# Substitutions in a minibinder against a helix-turn-helix XRE-family like protein

The target is a helix-turn-helix XRE-family like protein.

Target sequence: MNTRLKKLRLNLNLSQEAFGRKLGVGKTAISKLELGENKISEPMIKLICKEFNVSSAWLKEGVGDMFNDMDVNLLNKVDEILSGEDEFYKNILRTIVNLSDEDLLLFKRVVDELAGKK

Starting binder sequence: STMARVRGMVALGRIQAQPALVLEILFPGFTFPIETLEELEEIAETGEYEEEELEELLDEMIDAFYTVLPKMWQVKRRYDLYRRFGRRRSQ

Every structure here is predicted, and every binding outcome is inferred from those predictions rather than measured.

## 1. Variant Y66L

Tyr66, on binder helix 3, lies against target Val111 and Ala115 and hydrogen-bonds to Asp112. With Y66L, the variant is about as good a predicted binder as the starting design, which is retained.

Leucine keeps only the Val111 contact. The binder also shifts, bringing its Leu12 against target Val111 and Leu114 while losing contacts elsewhere. The hydrogen bond appears dispensable, although the shift may compensate for its loss.

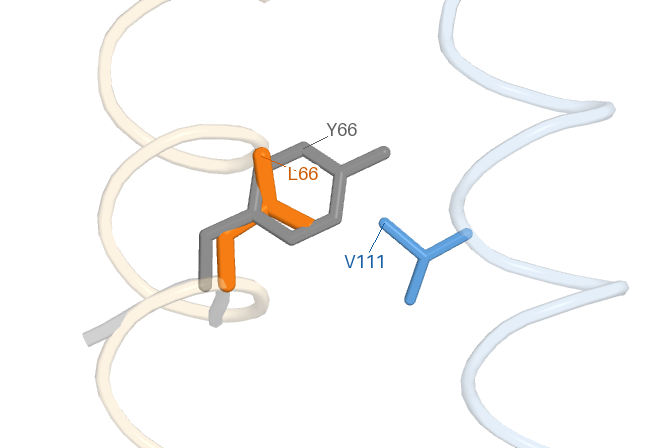
Y66L beside target Val111, with the earlier binder laid onto the new pose, the old side chain in gray, the new one in orange and the target in blue. The close-ups each come from a single predicted structure, whose polar contacts are dashed; the discussion ignores those that don't recur across predictions.

## 2. Variant L26R, F27I

L26R replaces a helix 1 leucine that grazes a largely nonpolar target patch including Leu74, Ile81 and Ile96. F27I changes the adjacent loop residue, which brushes Leu74. The result is a far poorer predicted binder and is discarded.

No reliable pose emerges. Arginine may be unwelcome among nonpolar side chains and near target Lys77, but its effect cannot be separated from that of F27I.

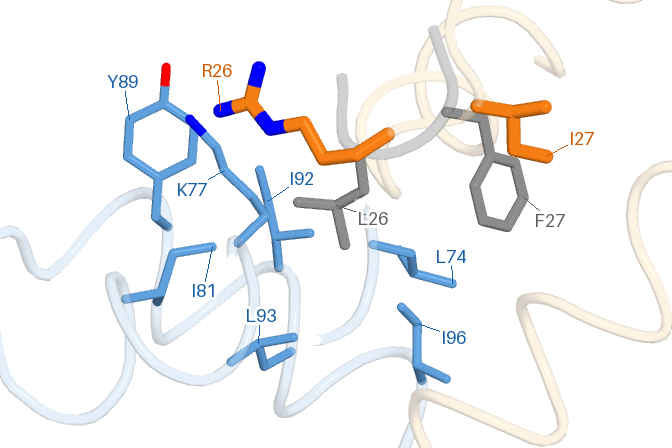
L26R and F27I, laid onto the earlier pose, near target Leu74, Lys77, Ile81 and Ile96.

## 3. Variant L12R, I62F

Binder Leu12 on helix 1 contacts target Phe107, and binder Ile62 on helix 3 contacts target Ala115. Together, L12R and I62F give a much poorer predicted binder than the starting design, and neither is kept.

The complex is too uncertain to assign contacts. Either a charge against this hydrophobic target helix or crowding by the larger ring could be responsible.

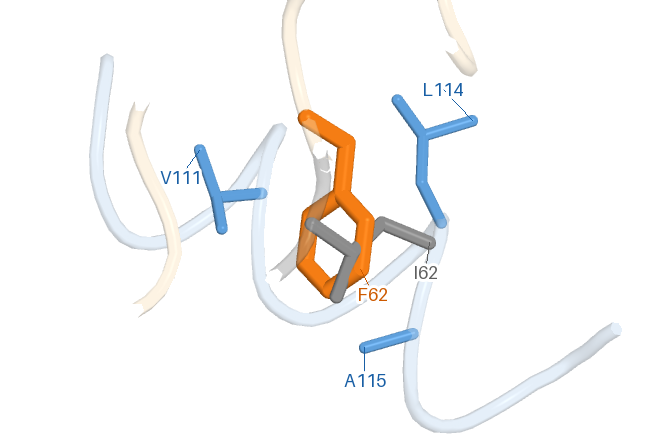
I62F with target Val111, Leu114 and Ala115.

## 4. Variant V22I

V22I slightly enlarges a helix 1 side chain that rests on target Ile92. As a predicted binder the variant is essentially unchanged, so valine stays.

Isoleucine additionally reaches target Tyr89 and Ile96, and binder Leu12 gains target Val111. The site seems to have room for the extra carbon, but more contacts do not necessarily make a better design.

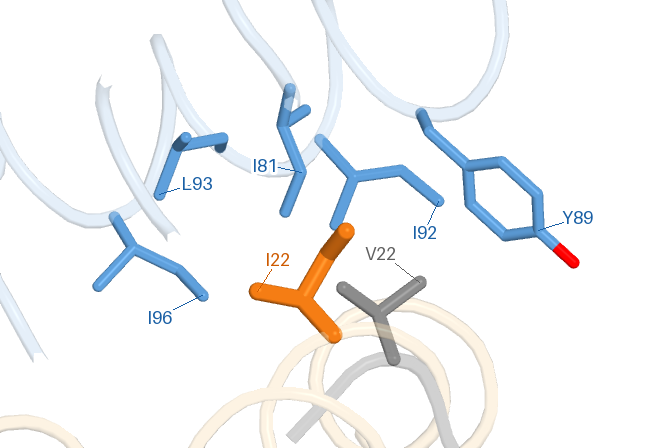
V22I among target Tyr89, Ile92 and Ile96, with the earlier binder laid onto the new pose.

## 5. Variant F65R, R77A

F65R and R77A both fall on binder helix 3. Phe65 covers target Val111, while Arg77 hydrogen-bonds to target Asn11 and leans on Phe67. This variant is a far poorer predicted binder and is dropped.

It cannot be placed confidently on the target. Plausible causes are a new charge beside Val111, removal of the Arg77 contacts, or both.

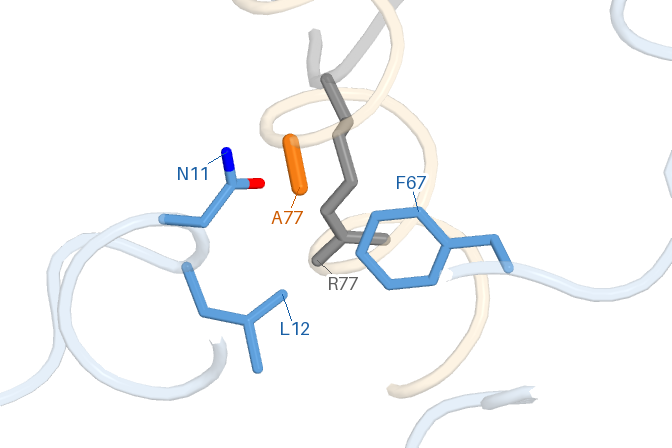
R77A near target Asn11, Leu12 and Phe67.

## 6. Variant Q18L, V75L

Q18L alters a helix 1 glutamine with no consistent target contact, and V75L a helix 3 valine that touches target Leu74, Val78 and Ile96. The pair yields a better predicted binder, which becomes the best design so far.

In a shifted pose, binder Leu75 meets target Leu93, Ile96 and Val97, while binder Leu18 only skims target Phe88 and Ile92. Binder Leu21 gains target Phe88, and binder Leu12 gains target Val111 and Leu114. A better overall hydrophobic fit is a likely explanation, though neither substitution can be credited alone.

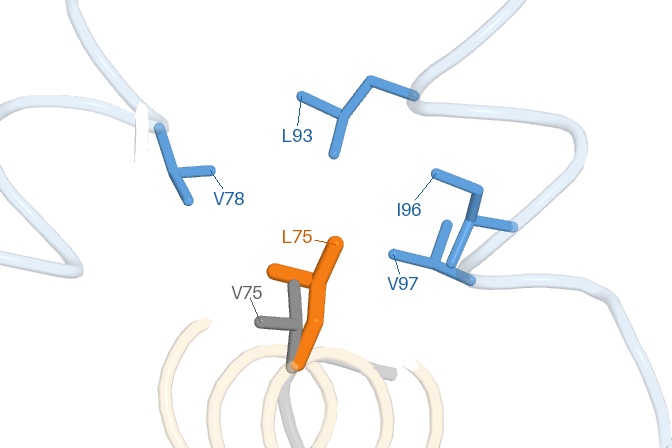
V75L with target Val78, Leu93, Ile96 and Val97, the earlier binder superposed on the new pose.

## 7. Variant G8D, F27I

Gly8 on binder helix 1 lightly touches target Leu114, and binder Phe27 now rests against target Leu74. Combining G8D with F27I produces a far poorer predicted binder than the best design so far, and both are rejected.

There is no dependable pose to inspect. Aspartate may force bulk and charge against Leu114. F27I also appears in variant 2, making it suspect without isolating it.

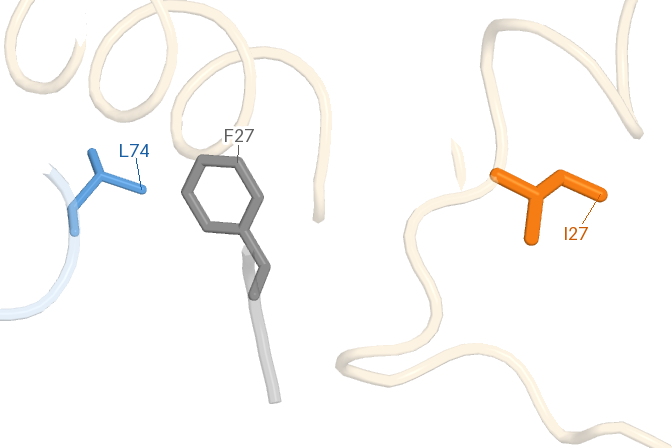
F27I beside target Leu74, with the variant laid onto the earlier pose.

## 8. Variant Q16M, Y82R

Q16M changes a helix 1 residue in marginal contact with target Phe107, and Y82R a helix 3 residue lying on target Leu75. The variant is a better predicted binder, and both substitutions are carried forward.

Met16 settles against Phe107, a suitable partner for its flexible, nonpolar side chain. Arg82 keeps the contact with target Leu75 and adds a salt bridge to Asp79. Both interactions are chemically reasonable, but the gain need not come from both.

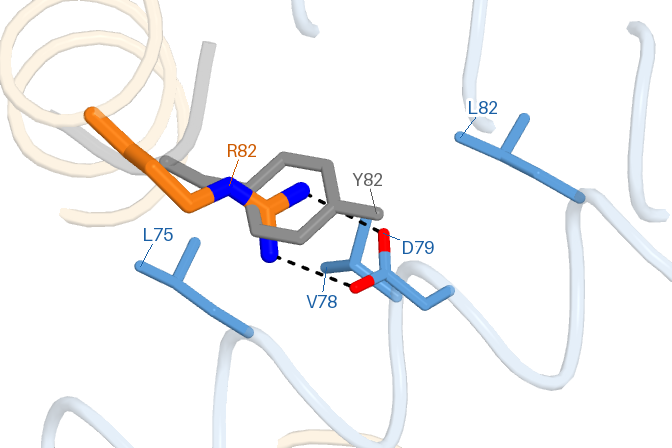
Y82R with target Leu75, Val78, Asp79 and Leu82.

## 9. Variant K76A, R82G

Lys76 on binder helix 3 runs along target Val97, Leu99 and Ser100 and pairs with Asp101, while binder Arg82 engages target Leu75 and Asp79. Trimming both, through K76A and R82G, leaves a poorer predicted binder that is not retained.

Both salt bridges vanish, and the small replacements scarcely reach the target. The cost may reflect the lost lysine contacts, glycine's tendency to destabilize a helix, or both.

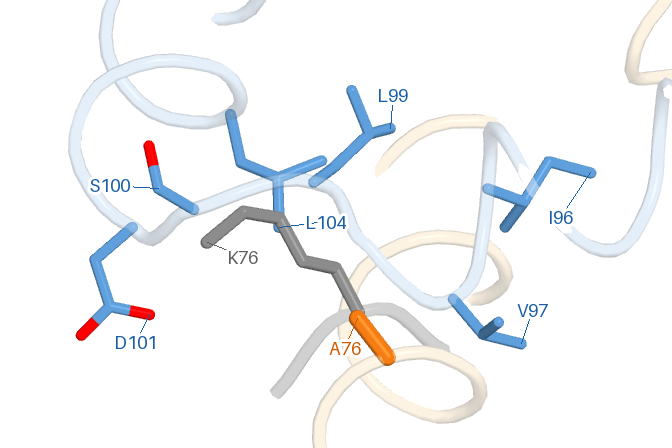
K76A with target Val97, Leu99, Ser100 and Asp101.

## 10. Variant W73Q, R82K

W73Q removes a helix 3 ring that spans target Asp101, Leu104 and Leu105, and R82K replaces the arginine at target Leu75 and Asp79. The outcome is a poorer predicted binder, so the best design so far stands.

Lys82 reproduces the arginine's contacts, salt bridge included, whereas Gln73 merely brushes Leu104. Binder Leu12 and Leu69 also lose target Val111. Loss of tryptophan's broad nonpolar face is the likelier cause, although it is not tested alone.

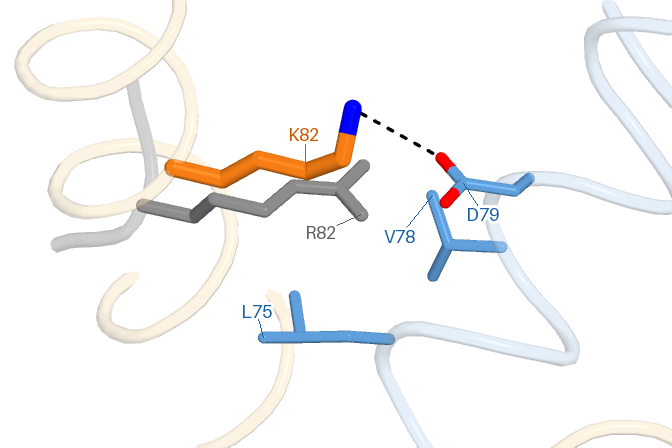
R82K beside target Leu75, Val78 and Asp79.

## 11. Variant R78Q

Arg78 on binder helix 3 touches target Leu74 and forms a salt bridge with Asp71. R78Q makes the design a better predicted binder and is adopted.

Glutamine hydrogen-bonds to the backbone of target Asp69 and Asp71 and nestles against Met70, Asp71, Leu74 and Leu75. Nearby, binder Arg82 gains target Met70, and binder Phe85 gains target Phe67. The shorter, neutral amide probably fits this target loop more closely, outweighing the lost salt bridge. Here the gain belongs to a single substitution.

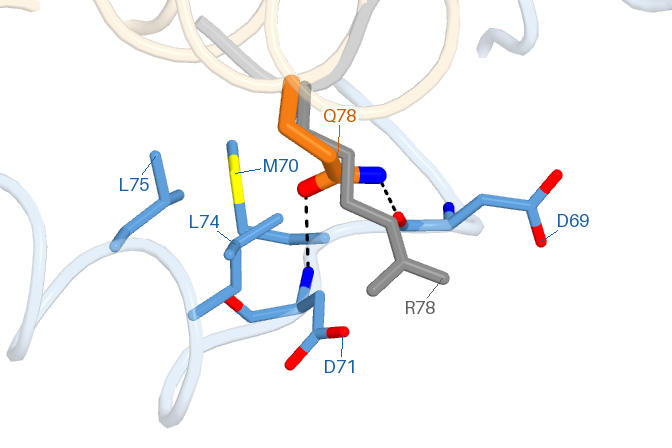
R78Q with target Asp69, Met70, Asp71, Leu74 and Leu75, the earlier binder laid onto the new pose.

## 12. Variant F65Y

F65Y adds a hydroxyl to the helix 3 ring that covers target Val111. The variant is neither a better nor a poorer predicted binder, and phenylalanine is kept.

Tyrosine makes the same contact, suggesting that the ring does the packing and the hydroxyl adds little.

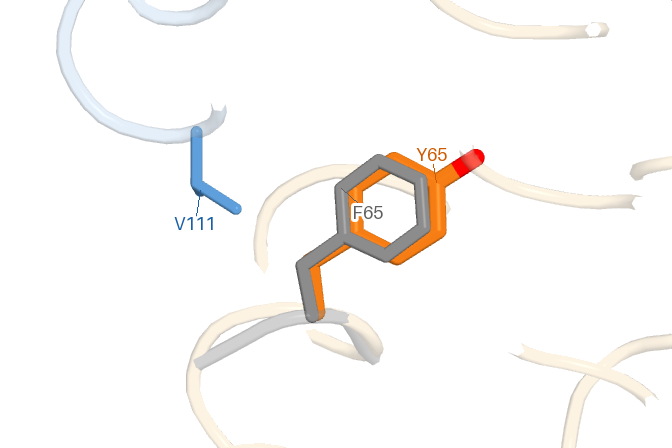
F65Y against target Val111.

## 13. Variant R82A

Binder Arg82 now contacts target Met70 and Leu75 as well as pairing with Asp79. After R82A, the design remains a comparable predicted binder, and the substitution is not taken up.

Alanine retains only target Leu75. The salt bridge thus appears to contribute little, which points indirectly to Q16M in variant 8, and to K76A or glycine's flexibility in variant 9.

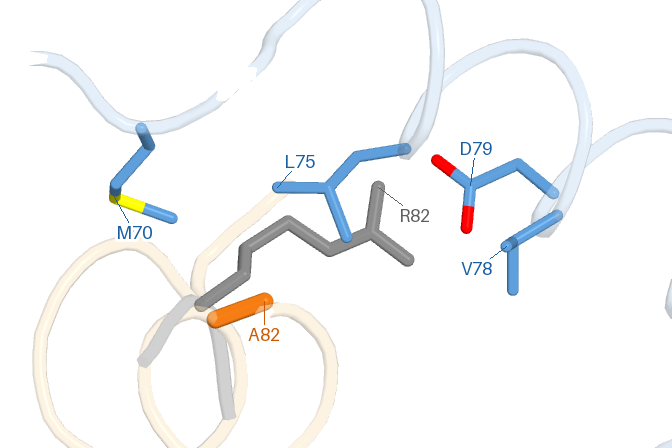
R82A with target Met70, Leu75, Val78 and Asp79.

## 14. Variant V6I, D80R

Val6 on binder helix 1 has no persistent target contact, and Asp80 on helix 3 only grazes target Val97. V6I with D80R gives a similar predicted binder, and neither is carried forward.

Ile6 still lacks a steady partner, and Arg80 just reaches target Asp101. Both positions are probably too peripheral to matter much, even with a charge reversal.

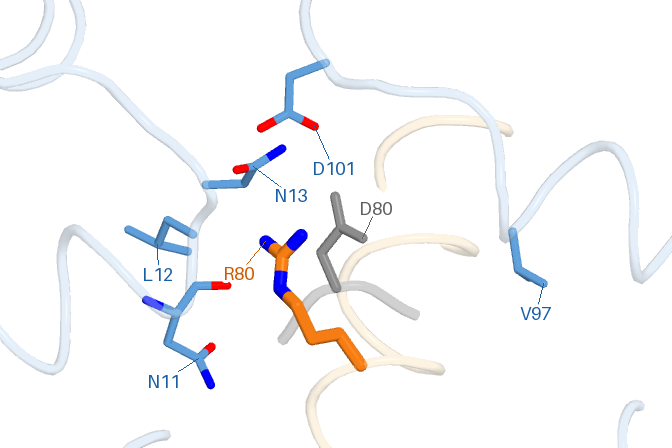
D80R near target Asn11, Asn13, Val97 and Asp101.

## 15. Variant L75K, F85L

L75K replaces the binder leucine set against target Leu93, Ile96 and Val97, and F85L a loop residue resting on target Phe67. A far poorer predicted binder results, and the variant is set aside.

No trustworthy pose is found. Burying lysine's charge in a hydrophobic patch is the more plausible cause, since F85L preserves nonpolar character, but the two are not separated.

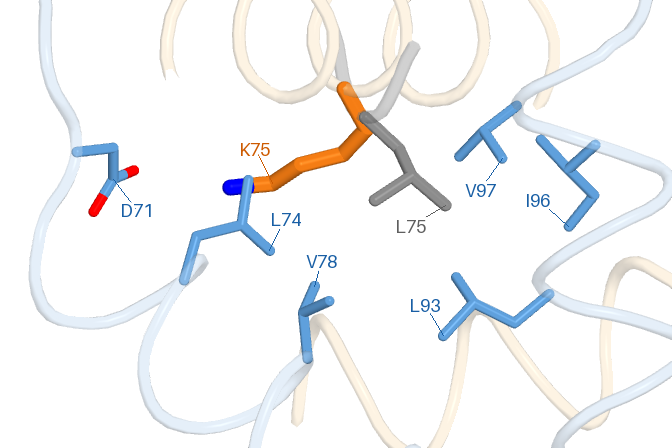
L75K, laid onto the earlier pose, among target Leu74, Val78, Leu93, Ile96 and Val97.

## 16. Variant L26D, Q78F

Binder Leu26 now sits against target Leu74, Lys77, Val78 and Ile81, while binder Gln78 hydrogen-bonds to the target backbone at Asp69 and Asp71. With L26D and Q78F, the design is a much poorer predicted binder, and neither is kept.

Asp26 touches target Asn73 and hydrogen-bonds to the Leu74 backbone but gives up the rest of the patch. Phe78 retains target Met70 and Leu75, yet its ring cannot replace the amide's hydrogen bonds. Binder Leu21, Val22 and Ile25 lose contacts too. Each site seems to receive unsuitable chemistry, though their shares are unknown.

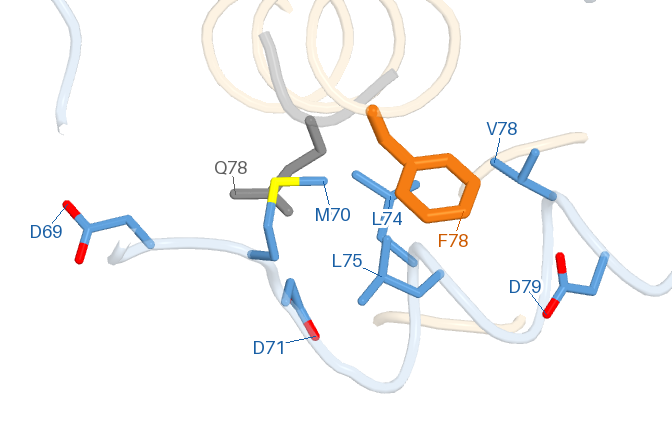
Q78F with target Asp69, Met70, Asp71 and Leu75.

## 17. Variant F85R

F85R puts a charge in the loop after binder helix 3, where phenylalanine contacts target Phe67. The variant is a predicted binder on a par with the best design so far, which stays in place.

Arginine lies against target Met70 instead. The aromatic pairing appears optional, perhaps because a loop can leave the charge exposed to solvent.

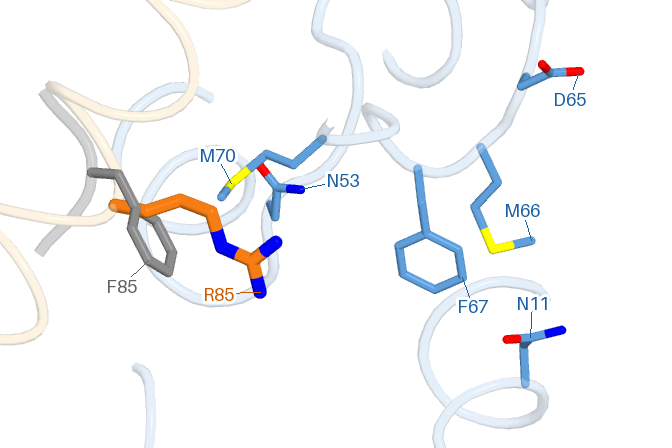
F85R near target Phe67 and Met70.

## 18. Variant L75V, F85V

L75V restores the starting valine where leucine contacts target Leu93, Ile96 and Val97, and F85V shrinks the side chain on target Phe67. This is a roughly equivalent predicted binder, and it is not adopted.

Binder Val75 touches target Leu74 and Ile96, and binder Val85 touches target Phe67 and Met70. Position 75 seems to accept either aliphatic residue, so the gain in variant 6 cannot simply be assigned to V75L.

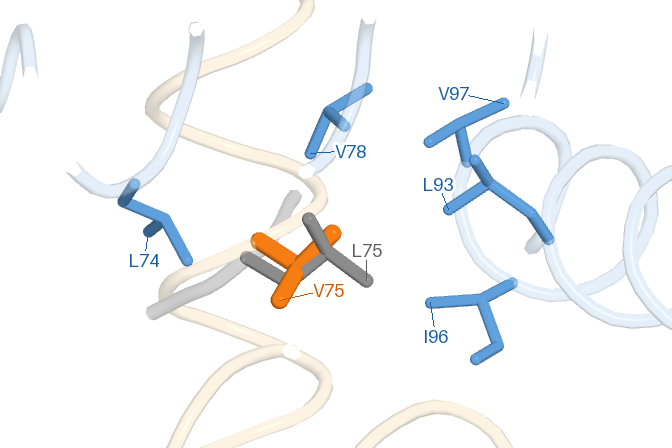
L75V among target Leu74, Val78, Leu93, Ile96 and Val97.

## 19. Variant Y66E, M72F

On binder helix 3, Tyr66 contacts target Val111, Asp112 and Ala115, and Met72 lies against target Ile96 and Leu104. Y66E and M72F together make a poorer predicted binder and are rejected.

Phe72 keeps methionine's partners. Glu66 forms a salt bridge with target Lys117 but loses the nonpolar contacts and approaches the like-charged Asp112. Since leucine is tolerated here, repulsion and lost packing are likelier causes than the missing hydrogen bond, although M72F may contribute.

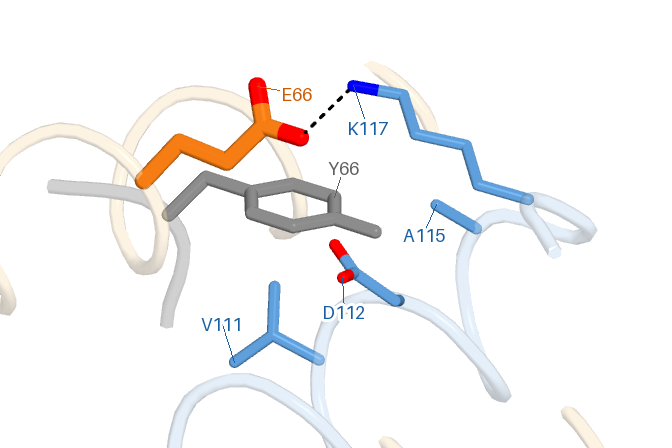
Y66E with target Val111, Asp112, Ala115 and Lys117.

## Final design and what the predictions favor

The best design overall is variant 11, carrying Q16M, Q18L, V75L, R78Q and Y82R. It is a far better predicted binder than the starting design, and its interface is modelled with confidence.

Final binder sequence: STMARVRGMVALGRIMALPALVLEILFPGFTFPIETLEELEEIAETGEYEEEELEELLDEMIDAFYTVLPKMWQLKRQYDLRRRFGRRRSQ

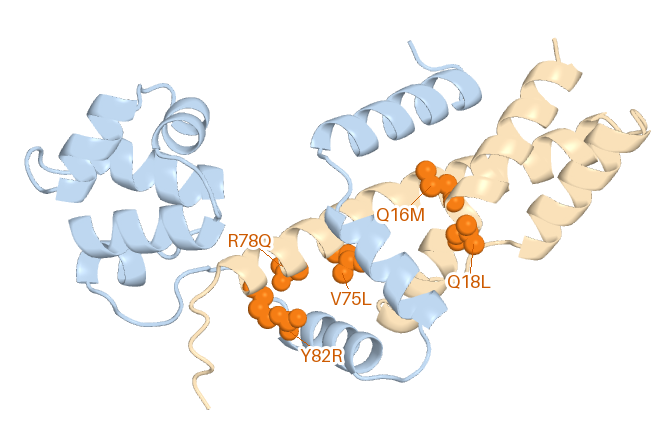
The final complex, with the target in pale blue, the binder in pale orange and side chains that differ from the start as orange spheres.

The predictions favor a broad hydrophobic face built from binder helices 1 and 3. Binder Leu12, Met16, Ile62, Phe65, Tyr66, Leu69 and Trp73 cover the target helix from Leu104 to Ala115. Binder Leu21, Val22, Ile25, Leu26, Phe27, Met72 and Leu75 cover the nonpolar target surface between Leu74 and Val97. Several of these positions allow alternatives: valine or isoleucine at 22, phenylalanine or tyrosine at 65, tyrosine or leucine at 66, and leucine or valine at 75.

Among polar contacts, the clearest preference is for glutamine at binder position 78, where it hydrogen-bonds to the target's loop backbone. Binder Lys76, paired with target Asp101, also appears worth keeping. Binder positions 6, 80, 82 and 85 are more permissive.

The predictions disfavor designs that put charge at binder positions 8, 12, 26, 65, 66 or 75, or that give up Phe27, Trp73 or Lys76, although all of this evidence comes from paired substitutions. Overall, they favor continuous nonpolar packing and a well-fitted amide at the target loop over additional salt bridges.